# Designing a minibinder against a SocA-like Panacea domain protein

## The target and its site

The target was an antitoxin SocA-like Panacea domain-containing protein from candidate phyla bacteria, possibly a single domain of it.

Target sequence: MTRDEWLVLAIAAADEAGISPIQLQQSVFLFSLKREKDLGPDFYDFEPHNYGSAAKEAEGPFSQALYADLDALVADGLVSKSWQPGAPWSVFRPTERANDWIKDLRREAQKDALSYLEEAVAWVRQLSVYESVHKTASIRVIG

The starting binder had 87 residues: MKEAIENIKRKLDSGESSPEKLFTELVGVILMRENGGELKKPIEYVKHIADSVSLRDLLEEYKEEVEEDPDDEIARGIYEILKRMLQ

Predicted structure:
């Protein structure tokens, strides 16, 4: 399976609420660390990234190639992006056009790898849902 | 950065670009300001930040910045754009 196939499976692992770009980067990063031997040399590389004051000093893994592939999936109509001026962040979801493709990918994927990816997505999204629900300004100083 | 801010204001006035695209451009200006006037980052980096931050929260931050330093013309320009986009 290629890296963009794993990327769309990560997005599909989110529930109907969808996944944010920070959550997606974090989930795929955790997956890459756990499954390094299964993913090959062309999988995403991640760098540590501080989002600055624009993102309240949030820090996390960032892969430029991951975001380029995400952009391509949106442009191809396989992933939708919801952006609103009042929303805390953009949300990504698979589209109906991607349903059969995702179904085939889930059948093809190694079950242990897919199970871990789905667990990573659920765990990362739980943290973000908790922070979103409480609506508290949680500024982490990186120093 | 003044020129970039004026360009975004012009595009808002004309309606030639979507609010989402203009917000991405504005995030580029903000990152430039935070990095001493230059930004040597790929467009994917800027898009990722724009997708990861709240326009509403950013508006509140820039409101505070303008109150703390009213002579900062760049911060004021950013604040004015954010305010228009949220309306």
């Amino acid at each position: 399976m290629t890296r963009d196939e794993w990327l769309v499976l990560a997005i599909a692992a989110a529930d109907e609420a969808g996944i944010s770009p920070i959550q997606l980067q974090q989930s795929v990063f955790l997956f890459s660390l756990k499954r390094e031997k299964d993913l090959g040399p062309d999988f995403y590389d991640f760098e540590p990234h501080n989002y600055g004051s624009a993102a309240k000093e949030a820090e996390g893994p960032f892969s430029q190639a991951l975001y380029a592939d995400l952009d391509a999936l949106v442009a191809d109509g396989l992933v939708s992006k919801s952006w609103q001026p009042g929303a805390p962040w953009s949300v990504f979801r698979p589209t109906e056009r991607a349903n059969d493709w995702i179904k085939d990918l889930r059948r093809e994927a190694q079950k242990d790898a897919l199970s871990y990816l789905e667990e990573a997505v659920a765990w990362v999204r739980q943290l973000s849902v908790y922070e979103s629900v409480h609506k508290t300004a949680s500024i982490r100083v990186i120093g | 950065m003044k020129e970039a801010i004026e360009n975004i204001k012009r595009k808002l006035d004309s309606g030639e670009s979507s609010p989402e695209k203009l917000f991405t451009e504005l995030v580029g200006v903000i990152l430039m300001r935070e990095n001493g006037g230059e930004l040597k980052k790929p467009i994917e980096y800027v898009k990722h930040i724009a997708d990861s931050v709240s326009l509403r929260d950013l508006l509140e931050e820039y409101k505070e910045e303008v109150e703390e330093d009213p002579d900062d013309e760049i911060a004021r320009g950013i604040y004015e754009i954010l305010k228009r986009m949220l309306q």

The site combined helical residues of the target (Pro21, Ile22, Gln64, Tyr67, Asp71) with strand residues (His49, Phe62, Lys81) and loops carrying Tyr51, Trp83 and Ser90. The binder laid helix 3 across it, with helices 2 and 4 alongside.

All structures and outcomes here were computed, and none was measured in a laboratory. Each variant was built on and compared with the template, meaning the best design up to that point. Mutated positions always refer to the binder.

## Helix 3 and the loop before it

Glutamate in place of Ala50 made predicted binding much weaker. The alanine had only grazed the target's Trp83, and the variant could not be placed reliably on the target. So slight a contact does not explain the loss, though a larger, charged side chain may have been hard to accommodate.

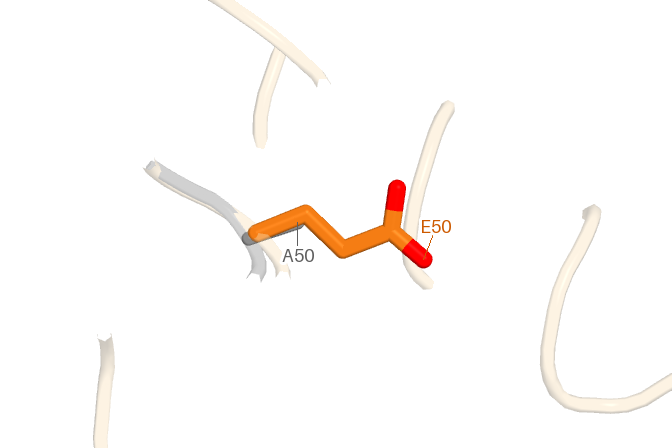
Glutamate in place of Ala50, with no target residue near enough to draw; close-ups show the old side chain in gray, the new in orange and target residues in blue. Dashes in these pictures mark polar contacts in a single prediction; the text follows the consensus of the predictions, so the two can differ.

With phenylalanine in place of Tyr45, predicted binding was stronger, and this variant became the template. The ring still packed against the target's His49 and Phe62 and now also met its Tyr51. Removing the hydroxyl probably suited these aromatic surroundings.

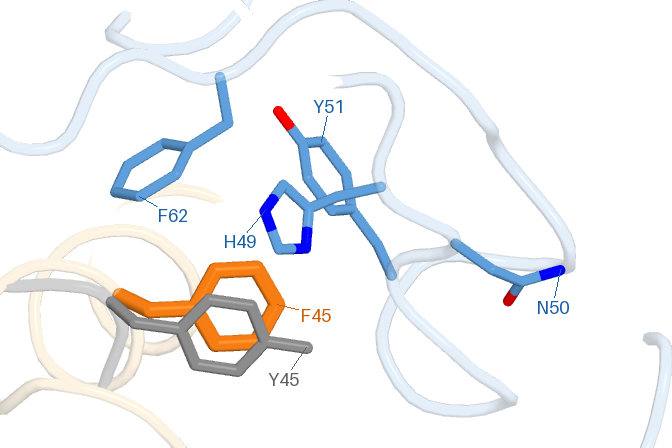
Phenylalanine in place of Tyr45, beside the target's His49, Asn50, Tyr51 and Phe62.

Serine in place of Pro42 weakened predicted binding sharply. The proline had rested against the target's Gln64, and without it no dependable binding arrangement emerged. Proline restricts the backbone, so it may have held the loop leading into helix 3 in shape.

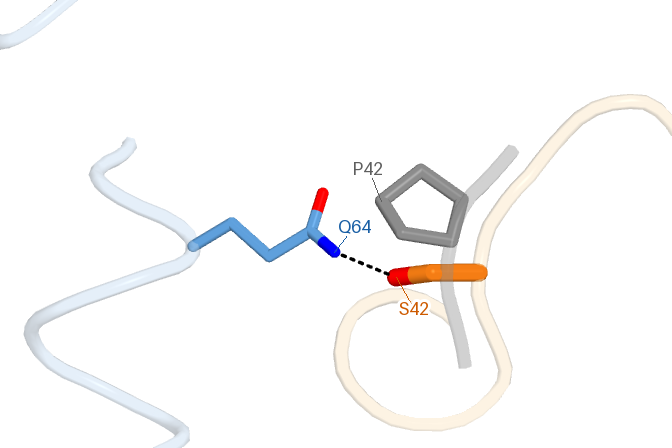
Serine in place of Pro42, with the target's Gln64.

Methionine in place of Ile49 left predicted binding about the same, and the template was kept. Both hydrophobic side chains packed on the target's Tyr51. Elsewhere, the binder's Glu34 lost a hydrogen bond to the target's Ser53, and the binder's Leu58 left the target's Ala54, at no evident net cost.

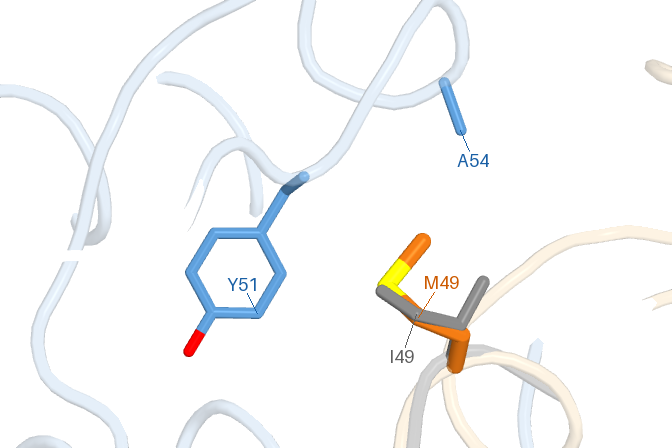
Methionine in place of Ile49, near the target's Tyr51 and Ala54.

Leucine in place of Glu44 gave weaker predicted binding. Glutamate had hydrogen-bonded to the target's Gln64 while lying along that residue, Tyr67 and Ala68. Leucine still touched Gln64 and Ala68 but lost the bond and the Tyr67 contact, suggesting that a polar tip was useful here.

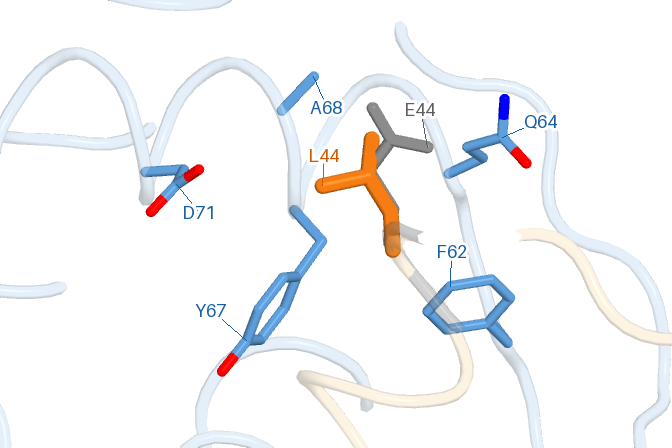
Leucine in place of Glu44, with the target's Gln64, Tyr67, Ala68 and their neighbors.

## Helix 3 and the flanking helices

One variant combined glutamine in place of Glu44, leucine in place of Ala50, glycine in place of Leu55 and histidine in place of Glu61. Predicted binding was far weaker, and the complex was too uncertain to interpret. Glycine removed a side chain that had packed on the target's Trp83 and Pro85, and position 50 was again enlarged, but no single mutation could be blamed.

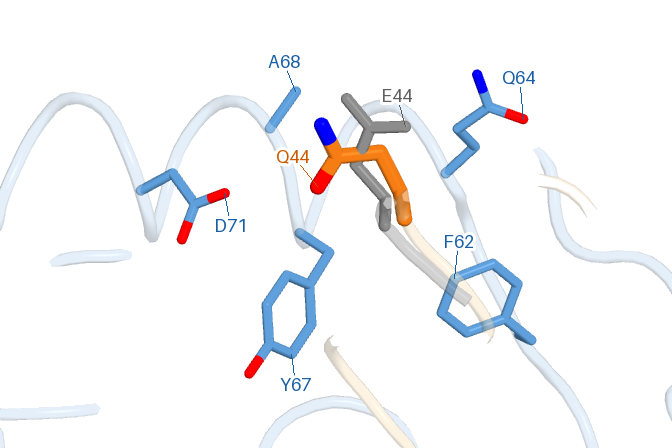
Glutamine in place of Glu44, near the target's Phe62, Gln64, Tyr67, Ala68 and Asp71.

Another carried leucine in place of Pro19, glutamine in place of Lys47, aspartate in place of Ser52 and glycine in place of Ser54. Predicted binding fell steeply, leaving no reliable placement. On the target, the original residues had met Trp83, Tyr67 and Asp71, Ile22, and Pro88, respectively. Giving up the lysine's salt bridge to Asp71 or putting a charge beside Ile22 could have hurt, but the effects were not separated.

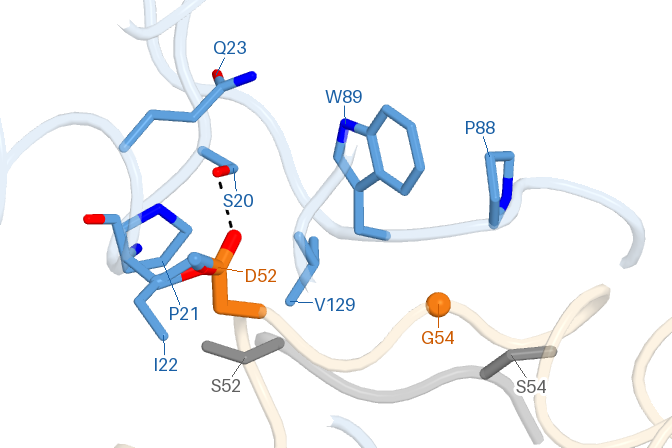
Aspartate in place of Ser52 and glycine in place of Ser54, with target residues including Pro21, Ile22, Pro88 and Trp89.

Leucine in place of Phe23 made predicted binding much weaker. Yet leucine still packed on the target's Trp83, and the binder's Glu34 gained contacts with the target's Gly52 and Ser53. These contacts did not account for the result.

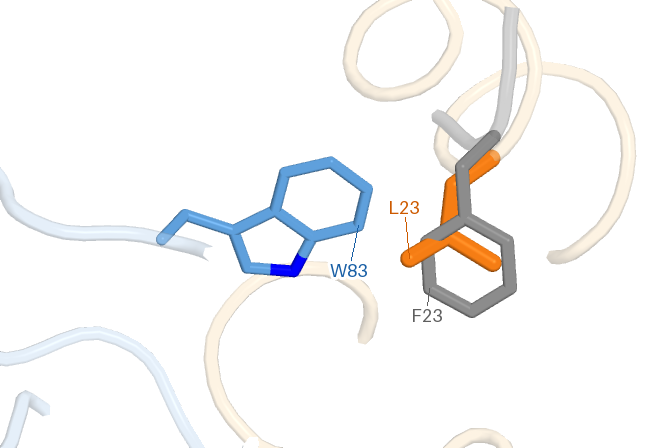
Leucine in place of Phe23, next to the target's Trp83.

## The contact face of helix 3

With arginine in place of His48, predicted binding was far weaker. Histidine had sat among the target's Pro21, Ile22, Tyr51, Phe62 and Tyr67, hydrogen-bonding to Tyr51. The variant found no convincing fit, plausibly because a long, charged side chain is costly to bury in so hydrophobic a pocket.

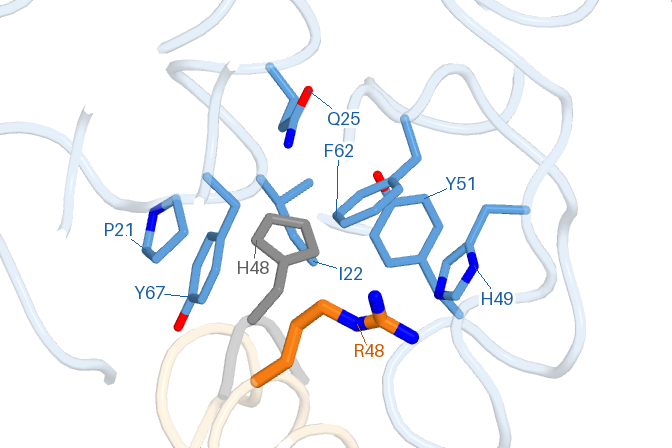
Arginine in place of His48, amid target residues including Pro21, Ile22, Tyr51, Phe62 and Tyr67.

Asparagine in place of Ile49 also weakened predicted binding greatly, and the binder's position became uncertain. Isoleucine and methionine had both packed on the target's Tyr51. A short, polar side chain probably covered that ring poorly, and asparagine is also less suited to helices.

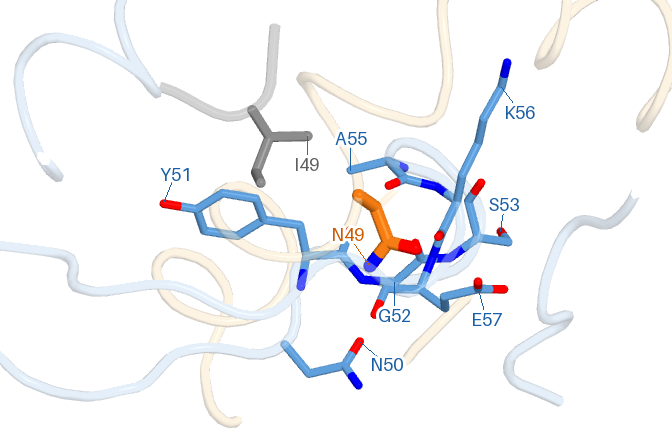
Asparagine in place of Ile49, overlaid on the template's pose, near the target's Asn50, Tyr51, Gly52 and Ser53.

Predicted binding was weaker with histidine in place of Asp51. Histidine kept the hydrogen bonds to the target's Ser90 and packed against its Lys81 and Trp83. However, the salt bridge to Lys81, the hydrogen bond to Tyr67 and the packing on Pro21 all disappeared. The new packing apparently could not replace a well-placed negative charge.

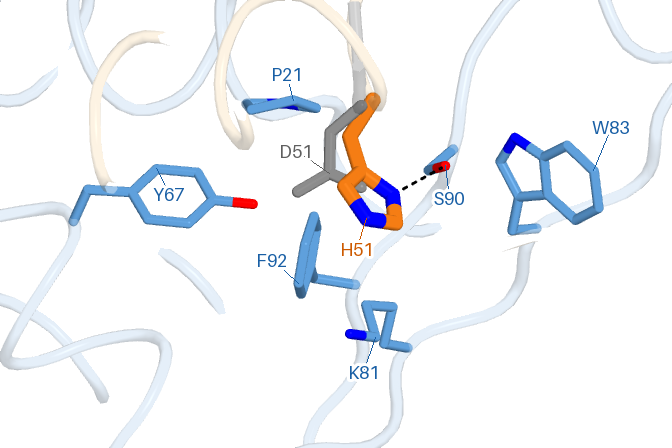
Histidine in place of Asp51, with target residues including Tyr67, Lys81, Trp83 and Ser90.

Phenylalanine in place of His48 made predicted binding much stronger and was carried into the template. It kept all of histidine's packing partners and also reached the target's Gln25, while the binder's Glu34 gained a hydrogen bond to the backbone of the target's Ser53. The bond to the target's Tyr51 was lost, so filling this pocket with a larger nonpolar ring seemed to matter more.

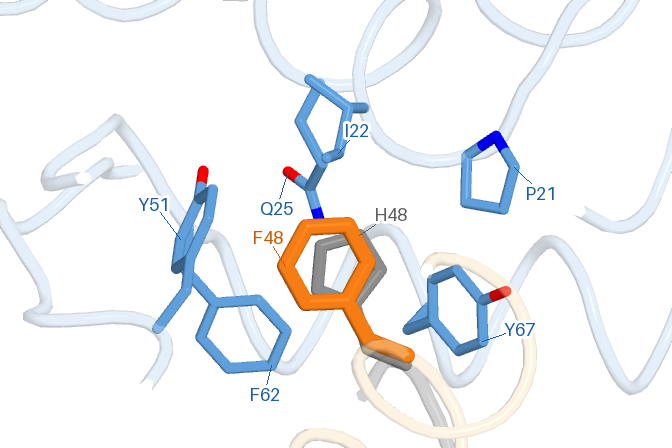
Phenylalanine in place of His48, among the target's Pro21, Ile22, Gln25, Tyr51, Phe62 and Tyr67.

Asparagine in place of Glu44 led to weaker predicted binding. The shorter side chain hydrogen-bonded to the backbone of the target's Gln64 rather than its side chain, and it kept Tyr67 but no longer touched Ala68. Reach therefore appeared to count as well as polarity.

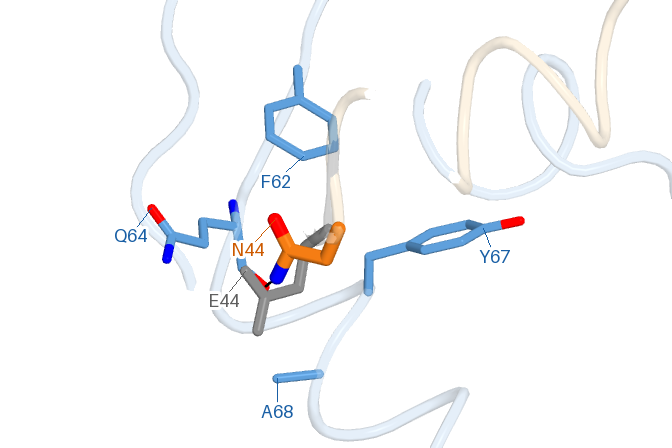
Asparagine in place of Glu44, beside the target's Phe62, Gln64, Tyr67 and Ala68.

## Across the binding surface

Glutamate in place of Asp13, glutamine in place of Glu44, tyrosine in place of Phe45 and isoleucine in place of Leu55 together left predicted binding essentially unchanged, so the template stayed. Position 13 had no lasting target contact, and glutamine reproduced glutamate's interactions. Tyrosine traded packing on the target's Tyr51 for a hydrogen bond to its Asn50 backbone, while isoleucine added the target's Trp83 to the Pro85 contact. The binder's Glu34 and Val53 lost their hold on the target's Ser53 and Ala54, respectively. Gains and losses may have cancelled.

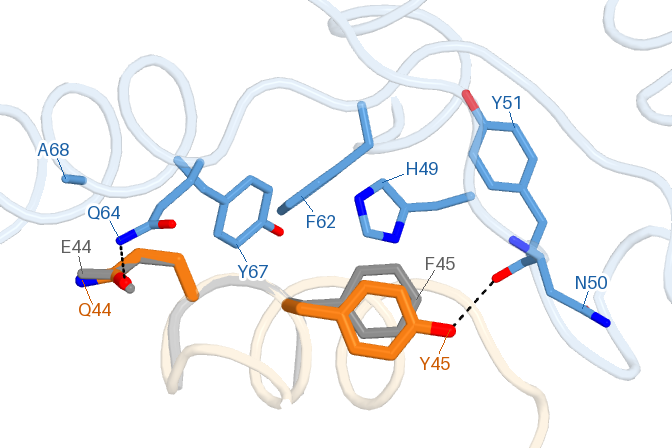
Glutamine in place of Glu44 and tyrosine in place of Phe45, with target residues including Asn50, Tyr51, Phe62 and Gln64.

Isoleucine in place of Asp51 made predicted binding far weaker, and no trustworthy complex formed. Aspartate had linked the target's Tyr67, Lys81 and Ser90 through hydrogen bonds and a salt bridge. A nonpolar side chain can make neither, which probably explains why it fared worse than histidine had.

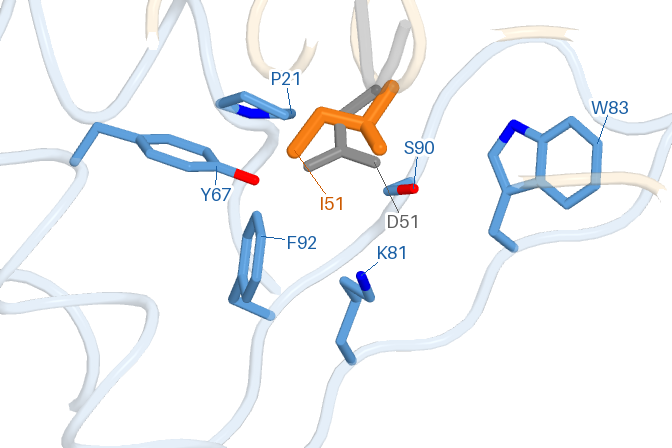
Isoleucine in place of Asp51, near the target's Pro21, Tyr67, Lys81, Trp83, Ser90 and Phe92.

Leucine in place of both Pro19 and Phe23, methionine in place of Ile49 and valine in place of Leu55 gave stronger predicted binding, and this variant became the template. Both leucines packed on the target's Trp83, methionine stayed on its Tyr51, and valine only brushed its Trp83 and Pro85. The binder's Glu34 lost its bonds to the target's Ser53, and the binder's Phe45 left the target's Tyr51. The contacts did not explain the gain, and no mutation could take sole credit. Leu23 alone had been very unfavorable, so its effect seemed to depend on the surrounding sequence.

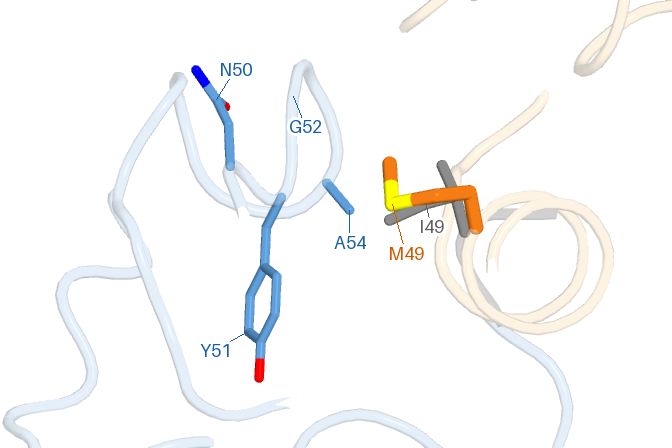
Methionine in place of Ile49, beside the target's Asn50, Tyr51, Gly52 and Ala54.

## The complete interface

That last variant was the best overall, with a confidently modelled interface and far stronger predicted binding than the start. It carried Leu19, Leu23, Phe45, Phe48, Met49 and Val55.

Final sequence: MKEAIENIKRKLDSGESSLEKLLTELVGVILMRENGGELKKPIEFVKFMADSVSVRDLLEEYKEEVEEDPDDEIARGIYEILKRMLQ

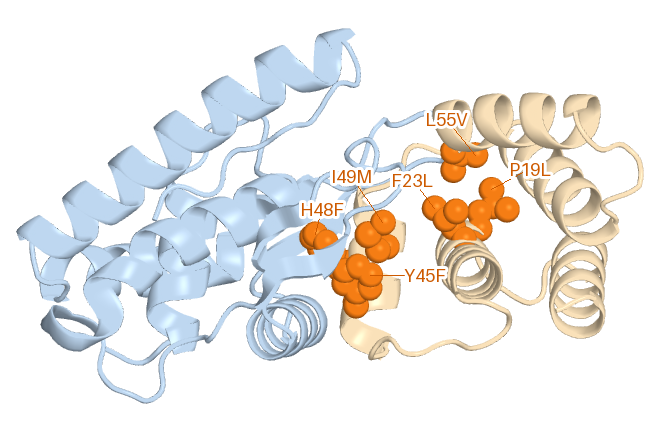
The final complex, with the target in pale blue, the binder in pale orange and side chains that differ from the start as orange spheres.

The predictions favored a binder anchored by helix 3. They preferred phenylalanine at position 48, in the pocket lined by the target's Pro21, Ile22, Tyr51, Phe62 and Tyr67, and aspartate at 51, facing its Lys81, Tyr67 and Ser90. Position 45 suited phenylalanine against the target's His49 and Phe62, position 49 isoleucine or methionine against its Tyr51, and position 44 a long polar side chain reaching its Gln64. Hydrophobic residues at 19 and 23 covered the target's Trp83, although leucine at 23 succeeded only alongside other mutations. The binder's Glu20 and Lys47 formed salt bridges to the target's Lys81 and Asp71, but neither was tested alone.

The predictions disfavored arginine at 48, asparagine at 49, leucine or asparagine at 44, and loss of the negative charge at 51. They also argued for keeping Pro42 and the small Ala50, despite how little of the target those residues touched.